Q: The target is a bacterial peptidase C39 domain-containing protein, or possibly one domain of it: MKAVLQQETTGCAIACAAAISAIEYEAAKTVANRLRIHADDEALWSSTQPIRDLLKELGVKTAASEKTFTTWDNLPGCALISLKWHLEKGKPFWHWAIFVRTNKKSYVIDSNKSLKINYRTDFGRMNPKWFIEVYSR

The starting design is a 70-residue minibinder: GGASEKEVLEYIKAIIANFMEQFEEFLEELREAIESGDEEKIEENIKAYIKDFENTMSFTPEDLLEIQAQ

Structure prediction before any mutation:
């Protein structure tokens, strides 16, 4: 899966949807904006519903809800994961990333522009809170 | 075929930069564990860092090219 870098500070969900759909960030953002999903609308990002709605509009099926993360080996072959989960003024926030398992390698796509390589294999340090399975189109 | 010499060099630079950032994060987490006095957390942090280092060094430019070609 080809990584897509987020183009907005709070754009990791849109970037994940773009990568899963094999389209550019701006194309995914255009679709998101039609759904009234805007990266800078911080109230949206304490819920997993916006990324599921965006992916559905892009023709990608996902699980209806999150499942608790246990081990990397138990993840499905493609999953949205929550990194850096925390509370801000009593509301949950996290960084969206994508876990991918291929026949040869497993890796996490992280859209953060500060990273020099947006394919991560530092599984011991990422500590996801939960995941959402992504189904093939 | 394969990555150009420039692409390999940029990949190596990126690996080094990410590794240096991971090491700084490891030191901060280790410091916090030491200050808490939690020996199990200290051991867990060291084992996790060693495993992450091994995983990072095993990820090659060829792996990246294969991922991007799919």
């Amino acid at each position: 899966m080809k990584a897509v870098l987020q183009q907005e500070t709070t754009g990791c969900a849109i970037a994940c949807a773009a990568a899963i759909s094999a389209i550019e960030y701006e194309a995914a953002k255009t679709v998101a904006n039609r759904l009234r999903i805007h990266a800078d609308d911080e109230a949206l990002w304490s819920s997993t519903q916006p990324i599921r709605d965006l992916l559905k509009e892009l023709g990608v099926k996902t699980a209806a809800s999150e499942k608790t993360f246990t081990t990397w080996d138990n993840l499905p072959g493609c999953a949205l994961i929550s990194l850096k989960w925390h509370l801000e003024k009593g509301k949950p926030f996290w960084h969206w990333a994508i876990f991918v398992r291929t026949n040869k390698k497993s890796y996490v796509i992280d859209s953060n522009k500060s990273l020099k390589i947006n394919y991560r294999t530092d599984f011991g340090r990422m500590n996801p809170k939960w995941f959402i399975e992504v189904y093939s189109r | 075929g394969g990555a150009s010499e420039k692409e390999v060099l940029e990949y190596i630079k990126a690996i080094i930069a990410n590794f240096m950032e991971q090491f700084e994060e490891f030191l901060e987490e280790l410091r916090e564990a030491i200050e808490s006095g939690d020996e199990e957390k200290i051991e867990e942090n060291i084992k996790a860092y060693i495993k992450d280092f091994e995983n990072t060094m095993s990820f090659t430019p060829e792996d990246l090219l294969e991922i991007q070609a799919q």

How does it sit on the target?

A: The binder is helical, and it has no reliable placement on the target. All structures and binding effects described here are computed predictions, not experimental findings. Each step mutates the incumbent, the best design so far, and is compared with it.

Q: Step 1 makes E25F in the binder's first helix and D63E in its third. What happens?

A: The variant ranks lower. One acid becomes aromatic and another lengthens, but with neither design reliably placed, no contact explains the loss.

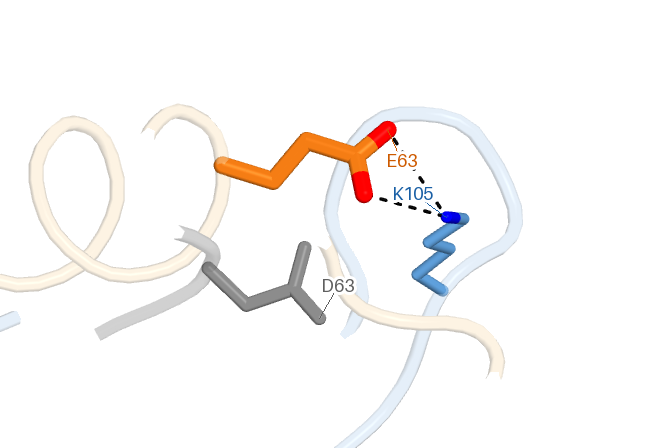
D63E near target K105, with the old side chain in gray, the new one in orange and target residues in blue. Only one of the repeated predictions is pictured each time, with dashes for its possible hydrogen bonds; the text counts only contacts that most of the models share.

Q: Step 2 spreads N18W, Q22Y, D52Y and D63G over the three helices. How does it fare?

A: It is a poorer predicted binder. It adds bulky aromatics and a glycine, which tends to loosen helices, but the pose stays uncertain and so does the cause.

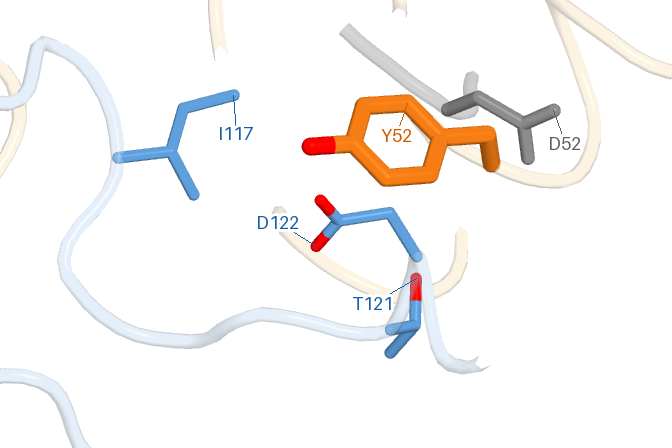
D52Y with target I117, T121 and D122, the old binder superimposed on the new pose.

Q: What about step 3, F59Y alone, in the loop after the second helix?

A: Predicted affinity falls. The ring gains only a hydroxyl, and there is no dependable pose to show what that group meets.

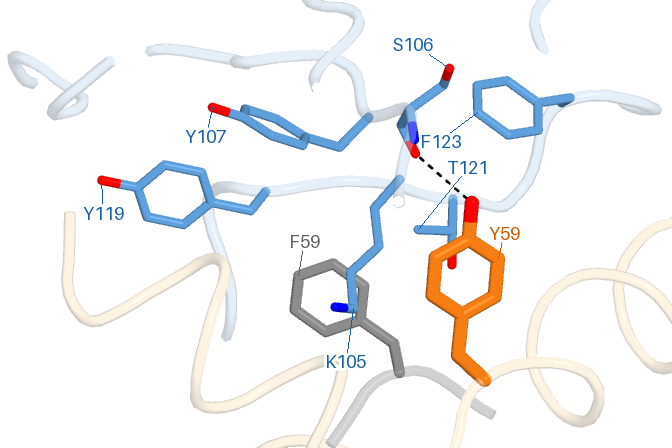
F59Y among target K105, S106, Y107, Y119, T121 and F123.

Q: Step 4 combines A14E, F26L and E29Q in the first helix with N55D in the second. The result?

A: A predicted loss. Charges move and a hydrophobic side chain shrinks, but the binder's position is still unresolved, so no mutation can be singled out.

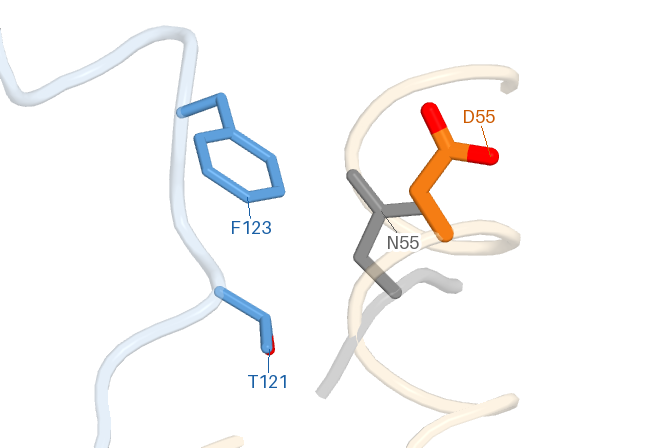
N55D beside target T121 and F123.

Q: And step 5, Q70N at the binder's C-terminus?

A: It ranks about the same. The shorter amide leaves the pose unsettled, and the starting design remains the incumbent.

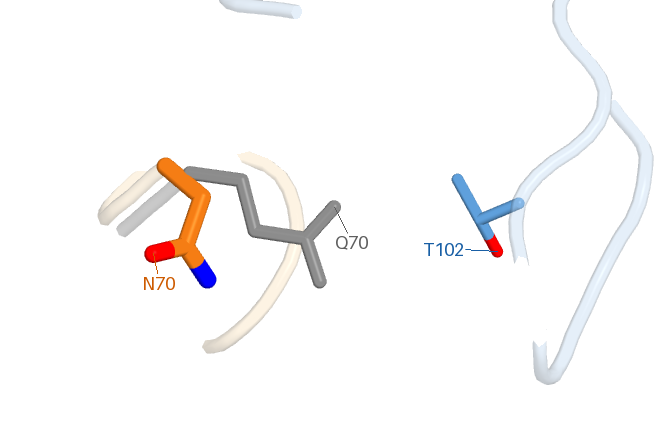
Q70N with target T102.

Q: Step 6 pairs E29K with S58P, at the end of the second helix. What follows?

A: Predicted affinity is essentially unchanged. With a reversed charge and a backbone-restricting proline, the binder still finds no definite site, and neither mutation is kept.

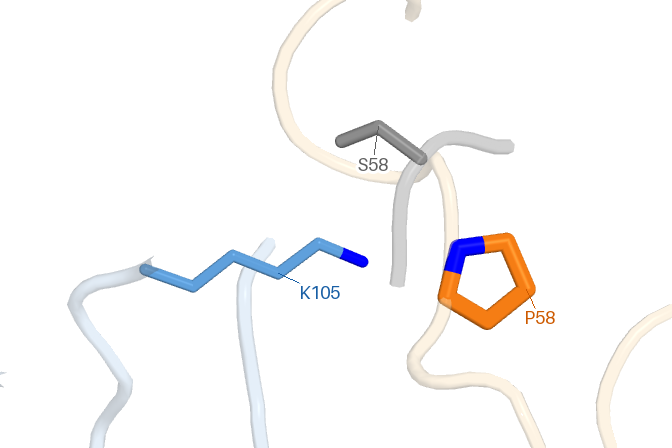
S58P near target K105, the old binder superimposed on the new pose.

Q: How does step 7 do, with E24D and E29Q in the first helix?

A: It ranks higher and becomes the incumbent. A credible pose now appears, in which binder Q29 grazes target N127 and binder D24 has no consistent partner. Such sparse contacts don't explain the gain, and E29Q was also part of the loss in step 4.

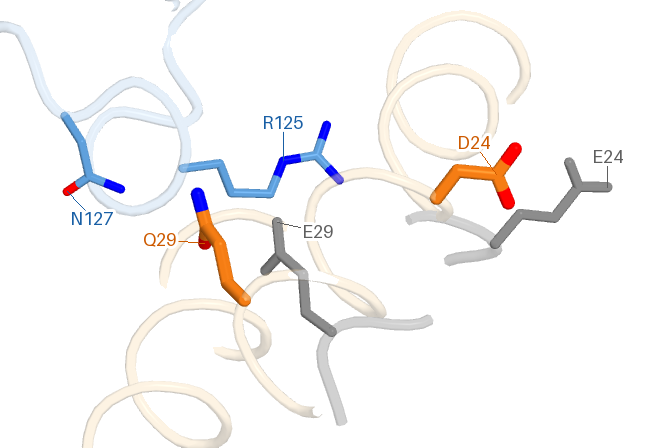
E29Q and E24D, with target R125 and N127.

Q: Step 8 makes Y11R, Y49F, E66K and Q68H, across all three helices. Where does it land?

A: Far lower: this is a large predicted loss. In the incumbent, binder Y11 rests on target I117, Y49 brushes target R125, E66 forms a salt bridge with target K104, and Q68 lies against target Y119. The variant has no reliable pose. Putting a lysine opposite target K104 plausibly hurts, though that change isn't isolated.

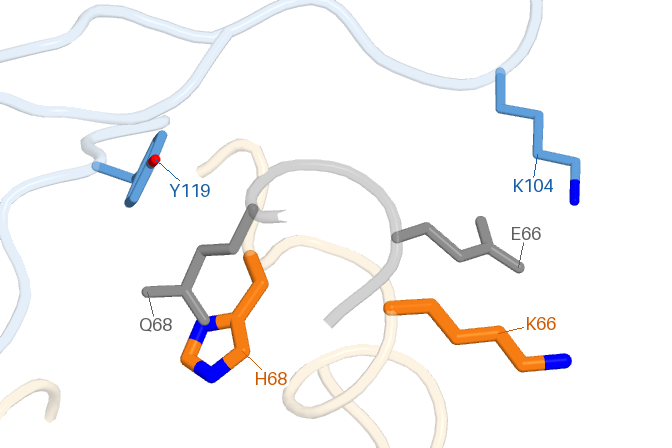
Q68H and E66K with target K104 and Y119, the variant superimposed on the earlier design's pose.

Q: What do E21Y in the first helix and D52G in the second do in step 9?

A: Predicted affinity falls sharply, and the pose becomes uncertain. The incumbent's E21 hydrogen-bonds to target S114, while its D52 nestles against target D122, G124 and R125, hydrogen-bonding to the backbone of the latter two. Glycine has no side chain to make those bonds, a likely cost, although E21Y may contribute.

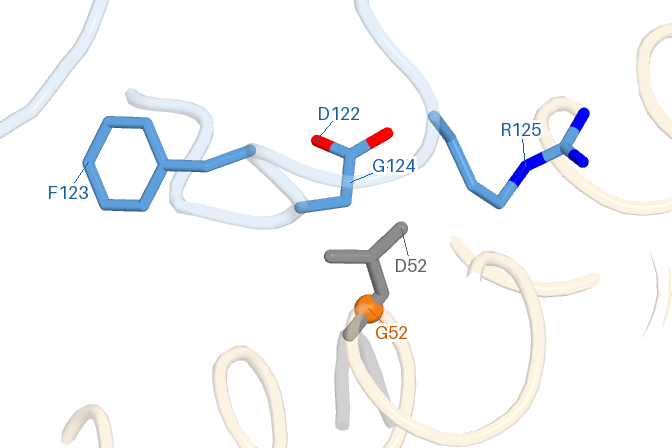
D52G beside target D122, F123, G124 and R125.

Q: Step 10 brings N18D, A48S, F59W and E66Q. How does it compare?

A: It ranks lower, again without a settled pose. In the incumbent, N18 hydrogen-bonds to the backbone of target K116 and I117, F59 lies on target Y119 and T121, and A48 has no lasting contact. Losing the amide donor at 18, enlarging the ring at 59 or removing the charge at 66 could each matter.

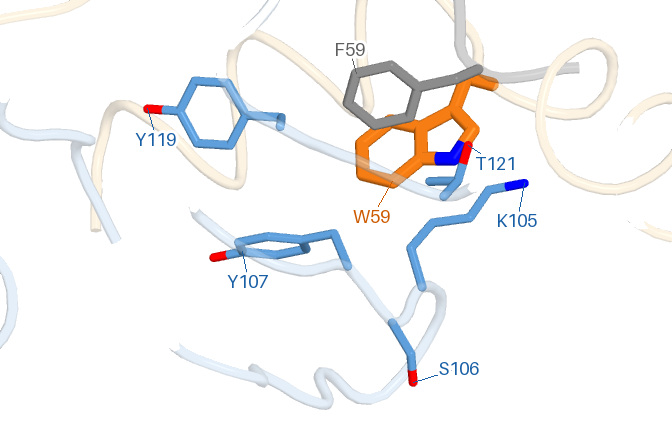
F59W among target K105, S106, Y107, Y119 and T121.

Q: Step 11 combines E21Q with F59Y. What comes of it?

A: A predicted gain, so both carry forward. The pose shifts. Binder Q21 gives up the bond to target S114, lying against L115 and I117 and hydrogen-bonding to the backbone of K116 and I117. Binder Y59 keeps target T121, trades Y119 for K105 and hydrogen-bonds to the S106 backbone. Binder A17, M20 and Q22 gain contacts as Y11 and A14 lose theirs.

Both new side chains add hydrogen-bond donors, which may suit exposed target backbone. Since F59Y alone lost in step 3, any benefit from it seems to depend on context.

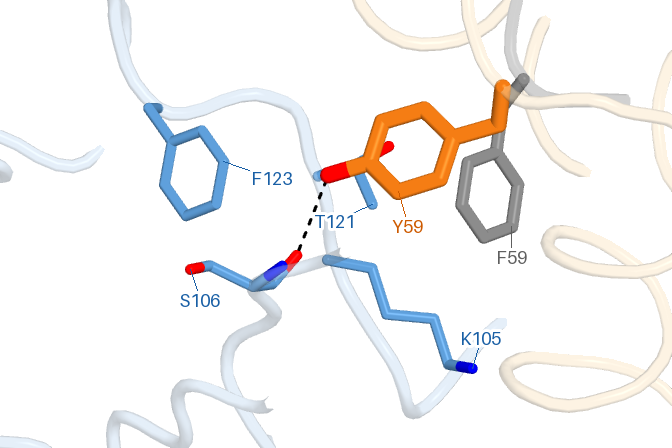
F59Y with target K105, S106, T121 and F123, the old binder superimposed on the new pose.

Q: And step 12, with N18S, E25D, F53V and Q70N?

A: This is a better predicted binder and the new incumbent. Binder S18 only skims target I117, where N18 sat closely. Binder D25 stays against target R125 but approaches the like-charged target D122. Binder position 53 remains without a steady partner, and N70 just reaches target M1.

Elsewhere, binder Q21 and Q68 lose target I117, while D24 gains a salt bridge to target K116 and S58 a hydrogen bond to target K105. Those new bonds may explain more than the mutated sites do.

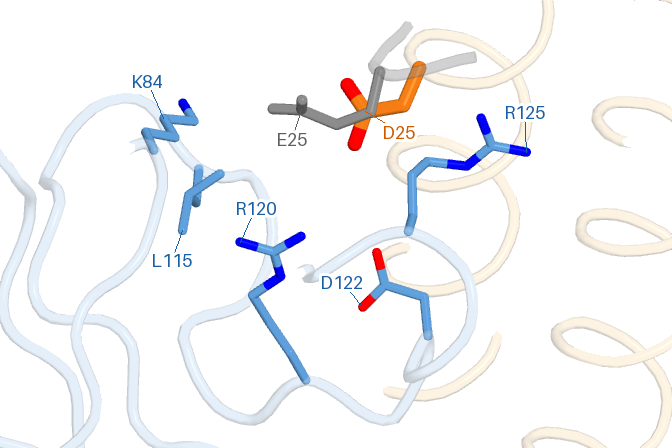
E25D with target K84, L115, R120, D122 and R125.

Q: Step 13 is A48Q alone, in the second helix. Does it matter?

A: The ranking holds about level, and the incumbent stays. Glutamine lies against target G124, which alanine hardly reached, but the added contact brings no evident benefit.

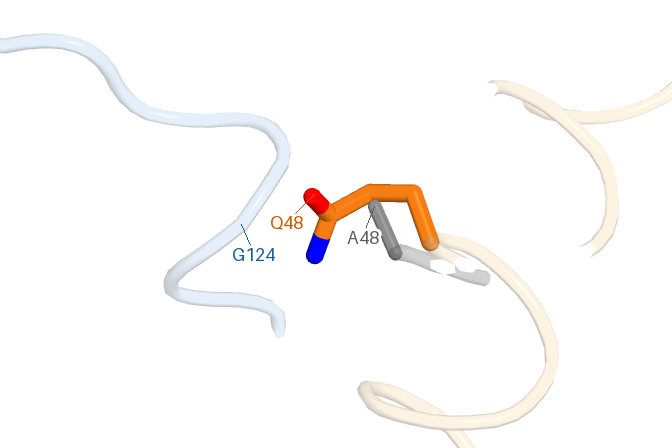
A48Q beside target G124.

Q: What of step 14, S18A with N70R?

A: Predicted affinity falls. Binder A18 sits more closely on target I117, and R70 grazes target M1 as asparagine did. The variant loses a hydroxyl and adds a positive charge, but its contacts don't reveal the cause.

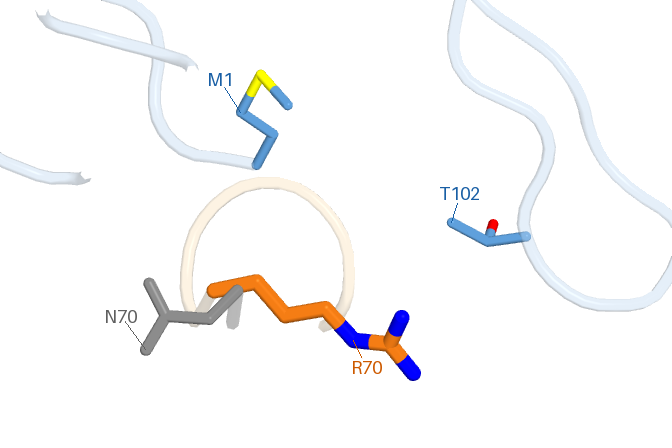
N70R near target M1 and T102.

Q: Step 15 makes A14F in the first helix. What is the effect?

A: Predicted affinity rises, and the mutation is kept. Alanine scarcely reached target I117, whereas phenylalanine rests against it, plausibly burying more of that hydrophobic side chain. Binder A69 also gains a backbone-to-backbone hydrogen bond with target M1. Here the gain belongs to a single mutation.

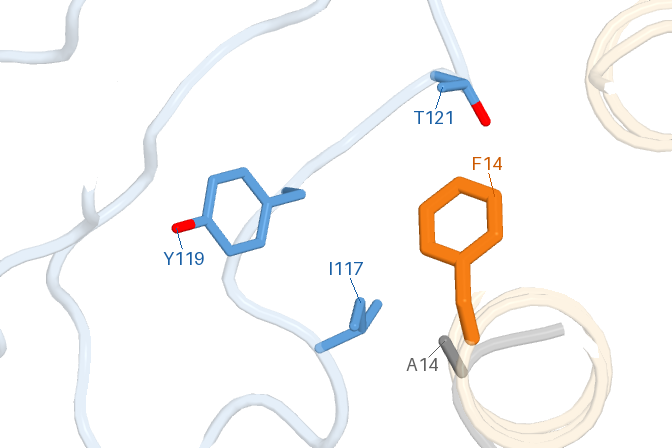
A14F with target I117, Y119 and T121.

Q: How about Q29D and A48T in step 16?

A: The pair ranks higher and joins the incumbent. Binder D29 forms a salt bridge with target R125, replacing glutamine's hydrogen bond and packing, and T48 settles against target G124. Binder N45 loses its hydrogen bond to target R125, while D52 sheds a close like-charge approach to target D122.

The salt bridge is a plausible cause, since more contact with G124 didn't help in step 13, but neither mutation is isolated. Charge alone seems insufficient, as the starting design also had an acid at 29.

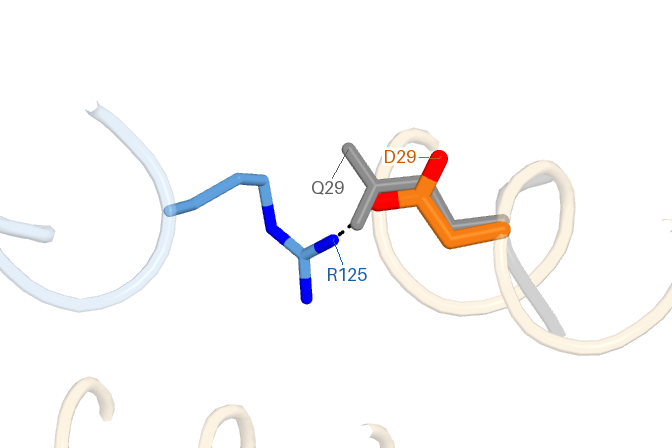
Q29D beside target R125.

Q: Step 17 makes G1S at the N-terminus and A17L in the first helix. What changes?

A: Predicted affinity hardly moves, so neither is kept. Binder position 1 has no stable contact either way. Leucine at 17 keeps alanine's contact with target K116 but not with I117, so the extra bulk appears to add little.

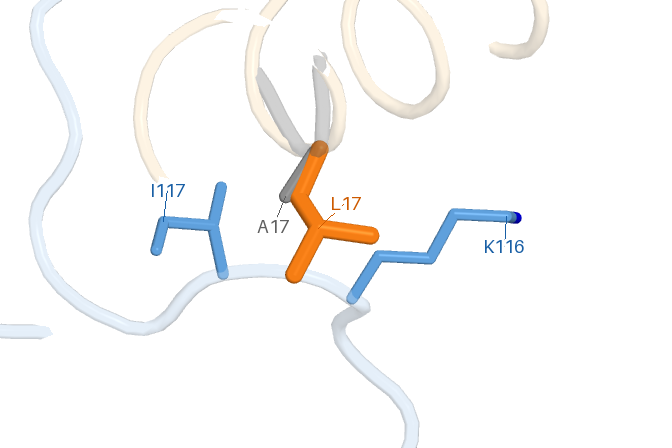
A17L with target K116 and I117.

Q: And step 18, Q22L with E66D?

A: It is a poorer predicted binder. Binder L22 lies against target D122, as glutamine did. The incumbent's E66 rests on target T102 and N103, hydrogen-bonding to both the backbone and side chain of N103, whereas D66 only brushes target K104. Binder A69 also loses its bond to target M1, though T48 picks up target R125. Aspartate may be too short here, but a hydrophobic leucine beside an acid could also cost something.

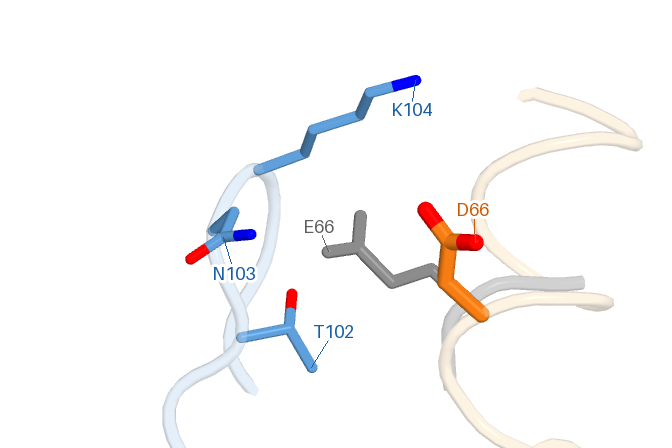
E66D with target T102, N103 and K104.

Q: Step 19 pairs I16Q in the first helix with Q68Y in the third. How does it rank?

A: About level with the incumbent, which stays. Binder position 16 has no regular target partner before or after. Binder Y68 lies against target Y119, which glutamine only grazed, without a net predicted gain.

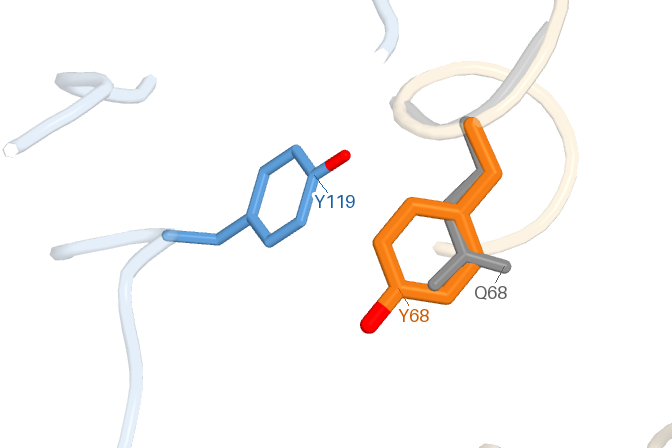
Q68Y beside target Y119.

Q: Which design is best overall?

A: The incumbent from step 16, which ranks far higher than the start and has a confidently predicted interface. It carries A14F, N18S, E21Q, E24D, E25D, E29D, A48T, F53V, F59Y and Q70N.

Its sequence is: GGASEKEVLEYIKFIIASFMQQFDDFLEDLREAIESGDEEKIEENIKTYIKDVENTMSYTPEDLLEIQAN

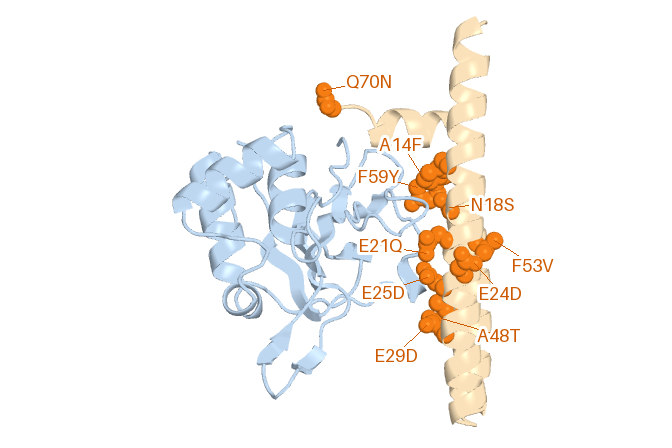
The whole final complex, with the target pale blue, the binder pale orange and side chains that differ from the start as orange spheres.

Q: What does this target want from a binder?

A: The predictions favor a small hydrophobic patch, acids facing the target's basic residues, and hydrogen bonds to its backbone. On the binder's first helix, that means aromatic F14 on target I117, with A17 and M20 against target K116 and the Q21 amide bonding to its backbone. The short acids D24 and D29 pair with target K116 and R125, respectively.

On the second helix, the D52 carboxylate holds the backbone of target F123 through R125, while polar N55 and T56 engage target T121, and S58 engages target K105. Binder Y59 supplies a ring against target K105 and T121 and a hydrogen bond to S106. Further along, the long acid E66 reaches target N103, hydrophobic I67 lies on target Y107 and Y119, and the backbone of I67 and A69 pairs with target M1.

The predictions disfavor replacing binder D52 with glycine or tyrosine, and shortening, neutralizing or reversing the charge of E66, although each of those mutations came with others. Nor do they reward bulk for its own sake: a larger side chain helps at 14, but variants carrying L17, Q48 or Y68 rank no higher.